Q: Here is the chemical problem. A BTB domain-containing protein from Amniota offers a binder a mostly helical surface where greasy side chains such as M133, I137, L146, L159 and I173 sit among charged and polar ones such as K131, E138, Q163 and R169. A good partner must bury the first kind without stranding the second. The target chain is: MSDVTFLVEGRPFYAHKVLLFTASPRFKALLSTKPTNDSTCIEINYVKYPIFQLVMQYLYCGGPESLLIKNNEIMELLSAAKFFQLEALQRHCEIICAKGINTDNCVDIYNHAKFLGVTELSTYCEGYFLKNMMVLIENEAFKQLLYDKNGEASGQDVLQDLQRTLAIRIQSIHLSSSKGSIVT
The binder is a 68-residue minibinder, which starts as: MKIFKLLKKALKKLSKKFKKGEITPEEFIKELLKLLKKNKGPIDKKFEKLVKIVALAFIYQYVESKKQ
How far can the answers be trusted?

A: They are predictions. A structure prediction model produced every complex and every binding outcome discussed here; nothing was measured. At the start, binder helix 1 lies near target residues M134 to Y147, while helix 3 runs from Y147 and L159 down to I173. The best design so far is the incumbent, and each trial changes it.

Q: Can you tell me, is the V63F variant better, worse, or the same as the incumbent for binding the target? The site is near the end of helix 3.

A: The same, by prediction, so V63 stays. V63 packs against target I173, but F63 makes no lasting contact with the target. Nearby, binder A57 picks up L166. The larger ring probably gains nothing because it finds no steady place to pack.

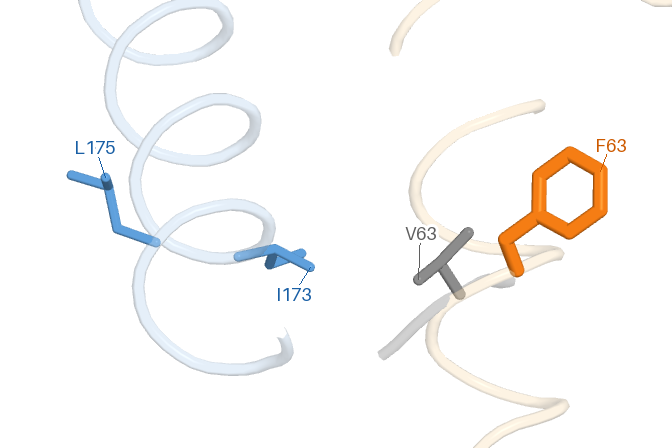
Close-up of V63F near target residues I173 and L175, with the old side chain gray, the new one orange and the target blue. Here and below, any dashes link polar atoms that lie close in one sampled model; the text counts only contacts that most of the models share.

Q: Imagine a version that differs from the incumbent only by K8Q/K49H, one mutation on helix 1 and one on helix 3. How would its affinity compare?

A: Comparable predicted affinity, so neither mutation is kept. K8 forms a salt bridge with target E138 and packs on M134 and I137; Q8 keeps only packing on E138. H49 still touches L159 and hydrogen-bonds Q163, but loses Q160. Binder D44 gains a hydrogen bond to Y147, which may offset some of the loss.

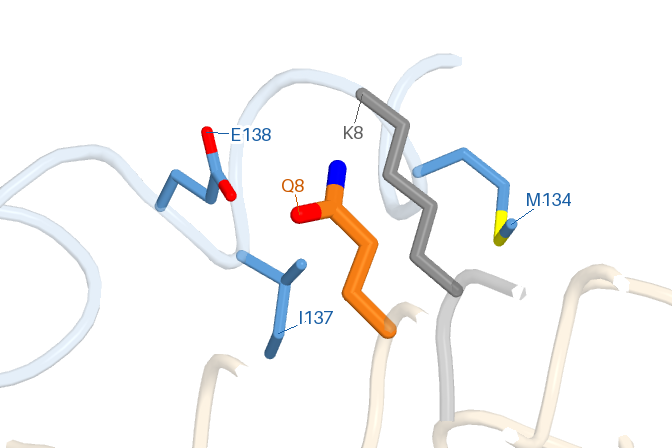
Close-up of K8Q beside target residues M134, I137 and E138.

Q: What would you expect if F4Y/L7I/P25A were applied and then tested against the target?

A: Much weaker binding, as predicted, and the incumbent stands. F4 packs on I137, K143 and Y147; Y4 loses Y147. L7 packs on I137, and I7 has no steady contact. P25 packs on I182, which A25 only grazes. Lost greasy contact is a likely cause, but the trial cannot say which mutation does the harm.

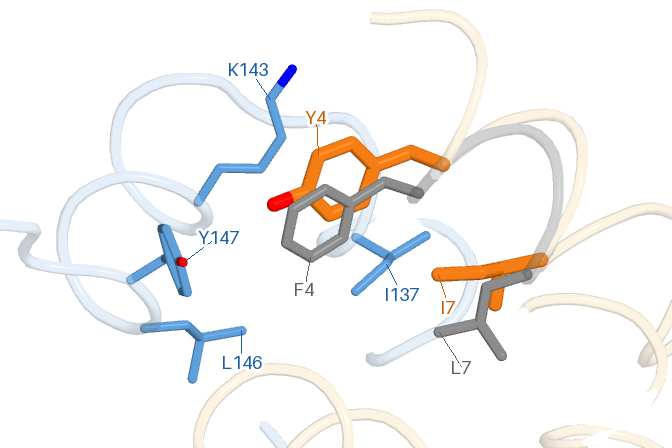
Close-up of F4Y and L7I near target residues I137, K143, L146 and Y147.

Q: Can you tell me whether K46Y, at the start of helix 3, is better, worse, or the same as the incumbent?

A: Better, by prediction, and Y46 is carried forward. K46 packs on Y147 and L159, and its side chain hydrogen-bonds the backbone of L146. Y46 keeps all of that and adds packing on L146 and A153. An aromatic ring probably suits this greasy patch better than a flexible charged chain.

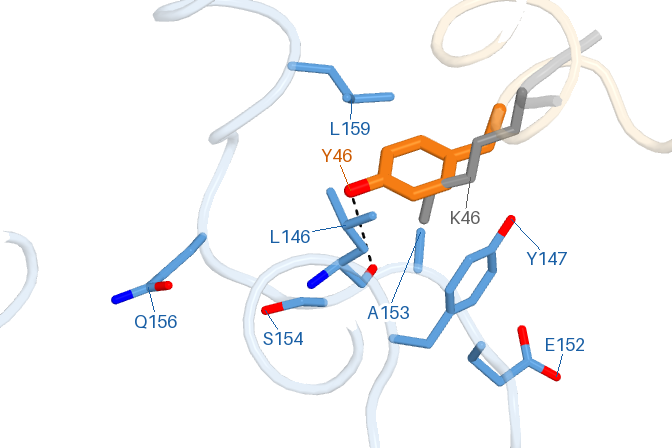
Close-up of K46Y among target residues L146, Y147, A153 and L159.

Q: Imagine the new incumbent changed only by K49F/L50F, two neighbors on helix 3. How would its affinity compare?

A: Higher predicted affinity, so both join the incumbent. K49 packs on L159 and hydrogen-bonds Q160; F49 gives up that bond but packs on L159, Q160 and Q163. L50 touches L146 and L159, while F50 also reaches M133 and F142. The broader aromatic surface plausibly helps, though the two mutations are not separated.

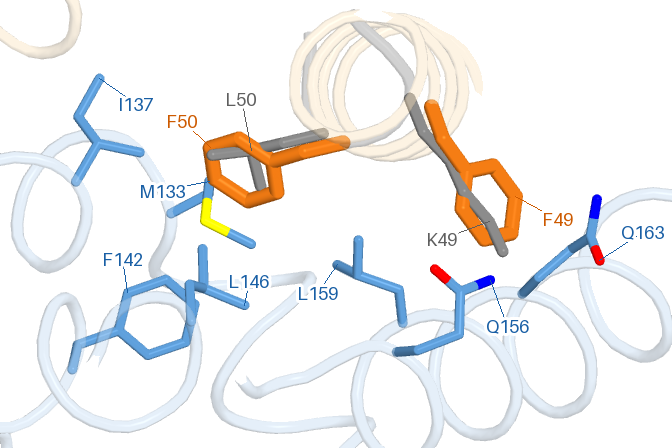
Close-up of K49F and L50F near target residues M133, F142, L146, L159 and Q163.

Q: What would you expect from F4K/K5L/E64N, two mutations on helix 1 and one late in helix 3?

A: Much weaker binding, the prediction says, and all three are dropped. In the incumbent, F4 packs on I137, K143, L146 and Y147, K5 only brushes E138, and E64 has no steady contact. The variant has no reliably placed complex, so its new contacts can't be read. A lysine at position 4 would put positive charge near target K143, a plausible but unisolated problem.

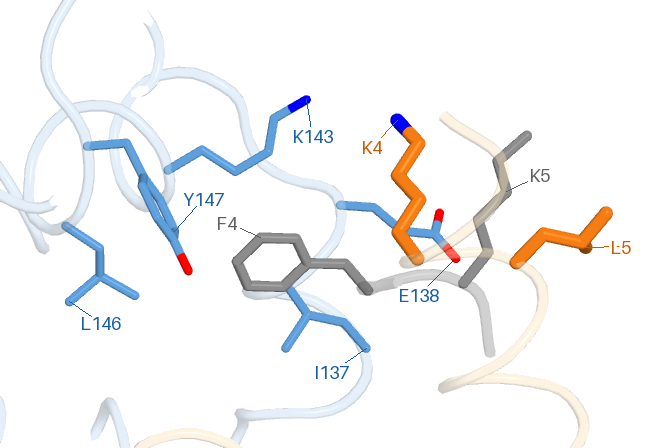
Close-up of F4K and K5L near target residues I137, E138, K143, L146 and Y147.

Q: Is F4L/I53M, on helices 1 and 3, better, worse, or the same as the incumbent?

A: Far worse, by prediction; F4 and I53 remain. F4 has the four contacts just described, and I53 packs on L159, L162 and Q163. Again the model settles on no dependable complex. Both replacements are greasy, so lost hydrophobicity alone doesn't explain this, and the contacts don't show which mutation matters.

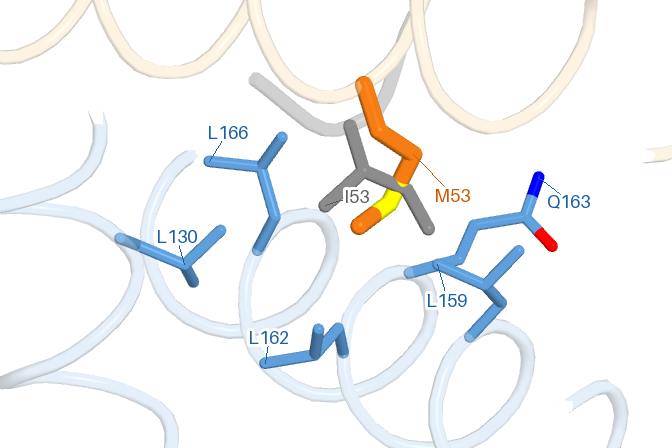
Close-up of I53M near target residues L159, L162, Q163 and L166.

Q: Imagine the incumbent with Y46F/Y60A/Q61N, all on helix 3. How would its affinity compare?

A: Higher predicted affinity, and all three are carried forward. F46 loses Y46's hydrogen bonds to the backbone of L146 and G155 but keeps its packing and adds Q156. A60 only grazes R169 and I173, where Y60 packs. N61 still packs on K131 and adds hydrogen bonds to R169 and the backbone of L130, while binder E64 gains a salt bridge with R169. The new polar contacts may repay what Y60 gives up, but credit belongs to the set.

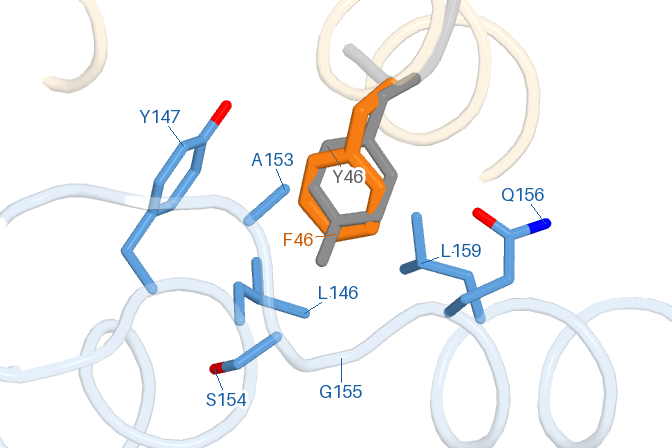
Close-up of Y46F among target residues L146, Y147, A153, G155, Q156 and L159.

Q: What would you expect if M1E/F50W/A57Q were applied, covering the first residue and two helix 3 positions?

A: Much weaker binding is predicted, so the incumbent stays. M1 packs on Y147, F50 on M133, F142, L146 and L159, and A57 on L130 and L166. The variant yields no trustworthy complex. Tryptophan and glutamine are both bulkier than what they replace and may crowd the interface, but no single culprit emerges.

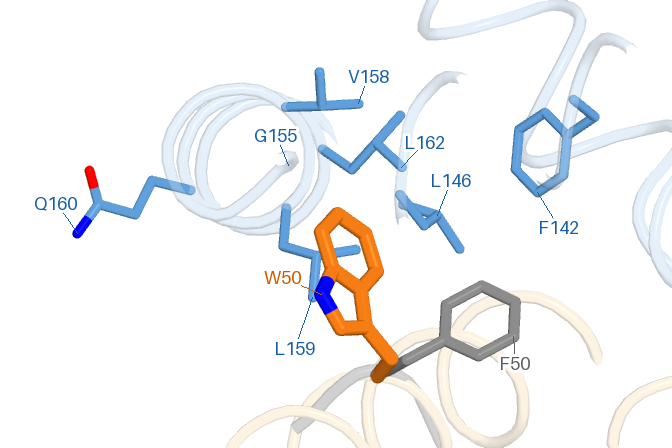
Close-up of F50W, laid onto the earlier design's pose, near target residues F142, L146 and L159.

Q: Is F4H/A57Q better, worse, or the same as the incumbent?

A: Far worse, by prediction, and neither is kept. F4 sits against I137, K143, L146 and Y147, and A57 against L130 and L166; the variant's own contacts can't be trusted. Histidine is more polar than phenylalanine and glutamine is larger than alanine, so either could hurt.

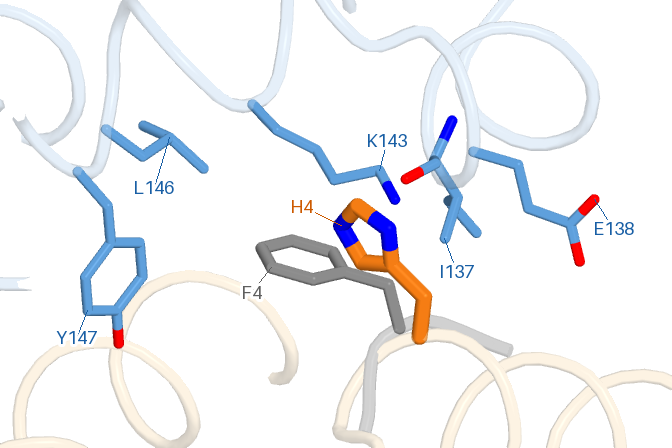
Close-up of F4H, laid onto the earlier design's pose, near target residues I137, K143, L146 and Y147.

Q: Imagine the incumbent with only F50Y. How would its affinity compare?

A: Roughly unchanged, as predicted, so F50 stays. Y50 packs on the same four residues, M133, F142, L146 and L159, while binder F4 loses L146. Keeping the aromatic ring probably preserves the contact, and the added hydroxyl brings no visible new one.

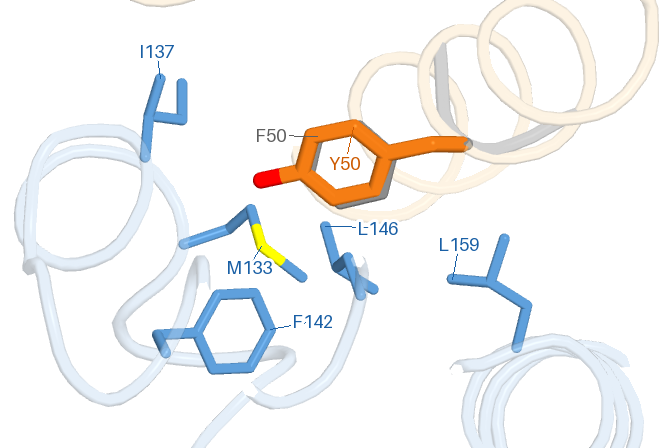
Close-up of F50Y near target residues M133, F142, L146 and L159.

Q: What would you expect from V54A, in the middle of helix 3?

A: Roughly unchanged binding, by prediction; V54 stays. Both V54 and A54 pack on M133. Binder N61 gains a hydrogen bond to the backbone of K131, while A57 loses L166. A smaller greasy side chain seems to be enough here.

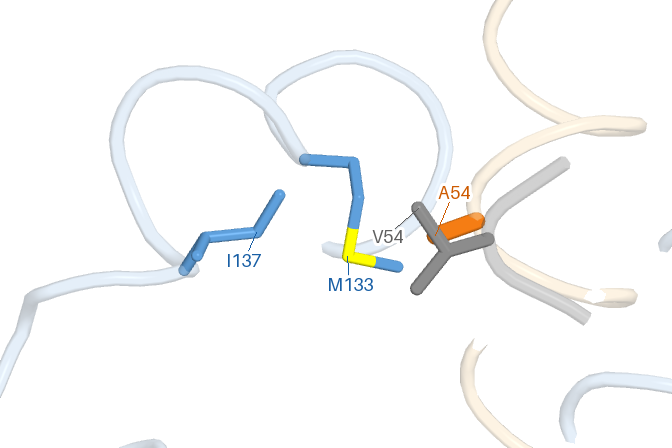
Close-up of V54A near target residues M133 and I137.

Q: Is A57D/N61R, also on helix 3, better, worse, or the same?

A: Far worse, the prediction says, and the incumbent holds. A57 packs on L130 and L166; N61 packs on K131 and hydrogen-bonds R169 and the backbone of L130. No reliable complex replaces them. D57 would bring charge to a greasy spot, and R61 would set positive charge near K131 and R169. Either could be at fault.

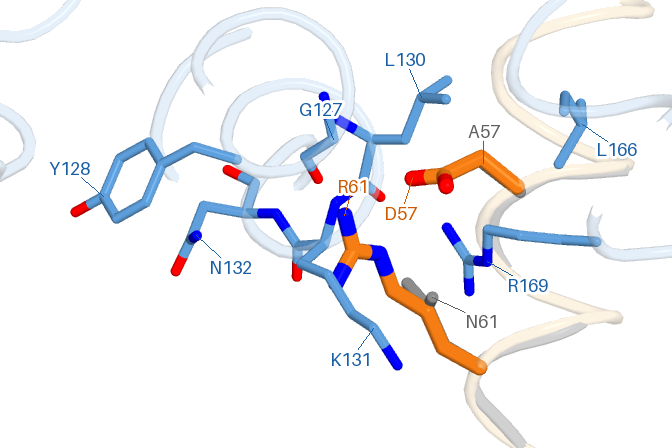
Close-up of A57D and N61R, laid onto the earlier design's pose, near target residues L130, K131, L166 and R169.

Q: Imagine K5R/F50Y on the incumbent. How would its affinity compare?

A: About equal predicted affinity, so neither is adopted. K5 only brushes E138, whereas R5 packs on it and forms a salt bridge. Y50 again keeps F50's four contacts, and F4 again loses L146. The extra charge pairing brings no predicted gain in this combination.

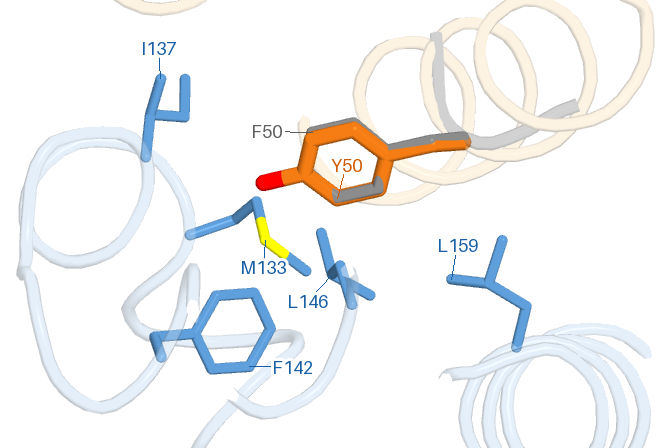
Close-up of F50Y near target residues M133, F142, L146 and L159.

Q: What would you expect from K12V on helix 1?

A: Roughly unchanged binding, by prediction, and K12 stays. K12 packs on M134, V12 hardly reaches it, and binder F4 loses I137. The shorter side chain likely explains the weaker touch, which seems to matter little overall.

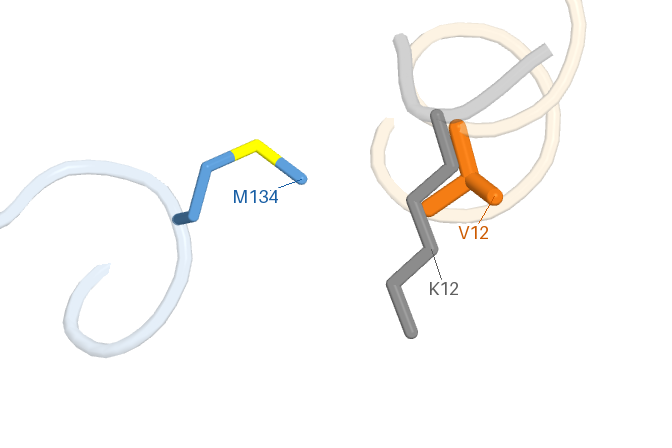
Close-up of K12V near target residue M134.

Q: Is L11M/A60I, on helices 1 and 3, better, worse, or the same as the incumbent?

A: The same, by prediction, so L11 and A60 stay. M11 packs on M134 just as L11 does. I60 packs on L166, R169, I170 and I173, which A60 only grazes. Yet K12 loses M134, I53 trades Q163 for L166, and A57 loses L166, which may cancel the gain.

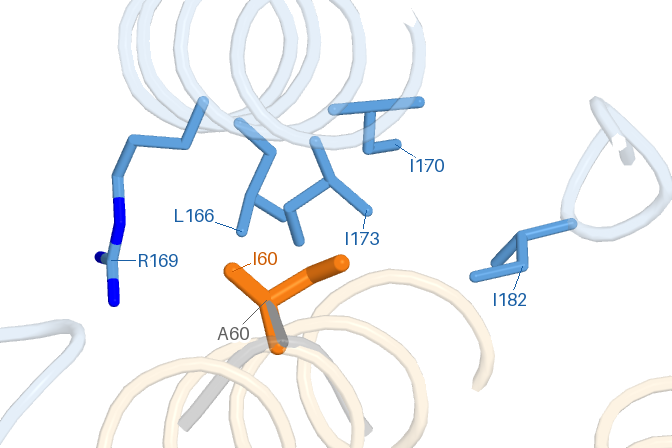
Close-up of A60I near target residues L166, R169, I170 and I173.

Q: Which design is left standing, and what does this target want from a binder?

A: The overall best is the incumbent from the Y46F/Y60A/Q61N trial. It carries K46F, K49F, L50F, Y60A and Q61N relative to the start, and is predicted to bind far better. Its sequence is: MKIFKLLKKALKKLSKKFKKGEITPEEFIKELLKLLKKNKGPIDKFFEFFVKIVALAFIANYVESKKQ

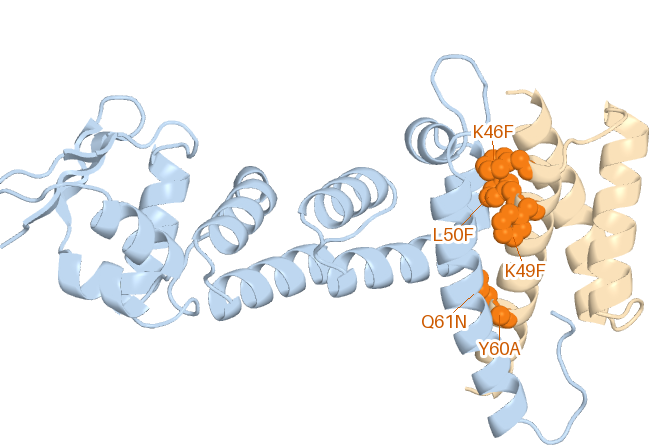
The whole final complex, with the target pale blue, the binder pale orange and the side chains that differ from the start as orange spheres.

A: The predictions favor an aromatic face at the start of helix 3. Position 46 does well with tyrosine or phenylalanine against L146, Y147 and L159. Phenylalanines at 49 and 50 work as a pair, and tyrosine at 50 does equally well; tryptophan there appears only in a failed combination.

On helix 1, keep F4 against I137, K143, L146 and Y147. Tyrosine, lysine, leucine and histidine all sit in far worse variants, though always with other mutations. Keep A57 small beside L130 and L166: glutamine and aspartate share the same record and the same doubt. N61 offers polar contacts to K131, R169 and the backbone of L130, and arginine there is suspect.

Other positions look forgiving. Alanine suffices at 54, valine at 12 costs little, and phenylalanine at 63 adds nothing. More contact is not always more predicted affinity, as I60 and R5 show within their pairs. The safest course is to fill the greasy patches with well-fitting rings, match charges near E138 and R169, and avoid bulk or charge where A57 sits.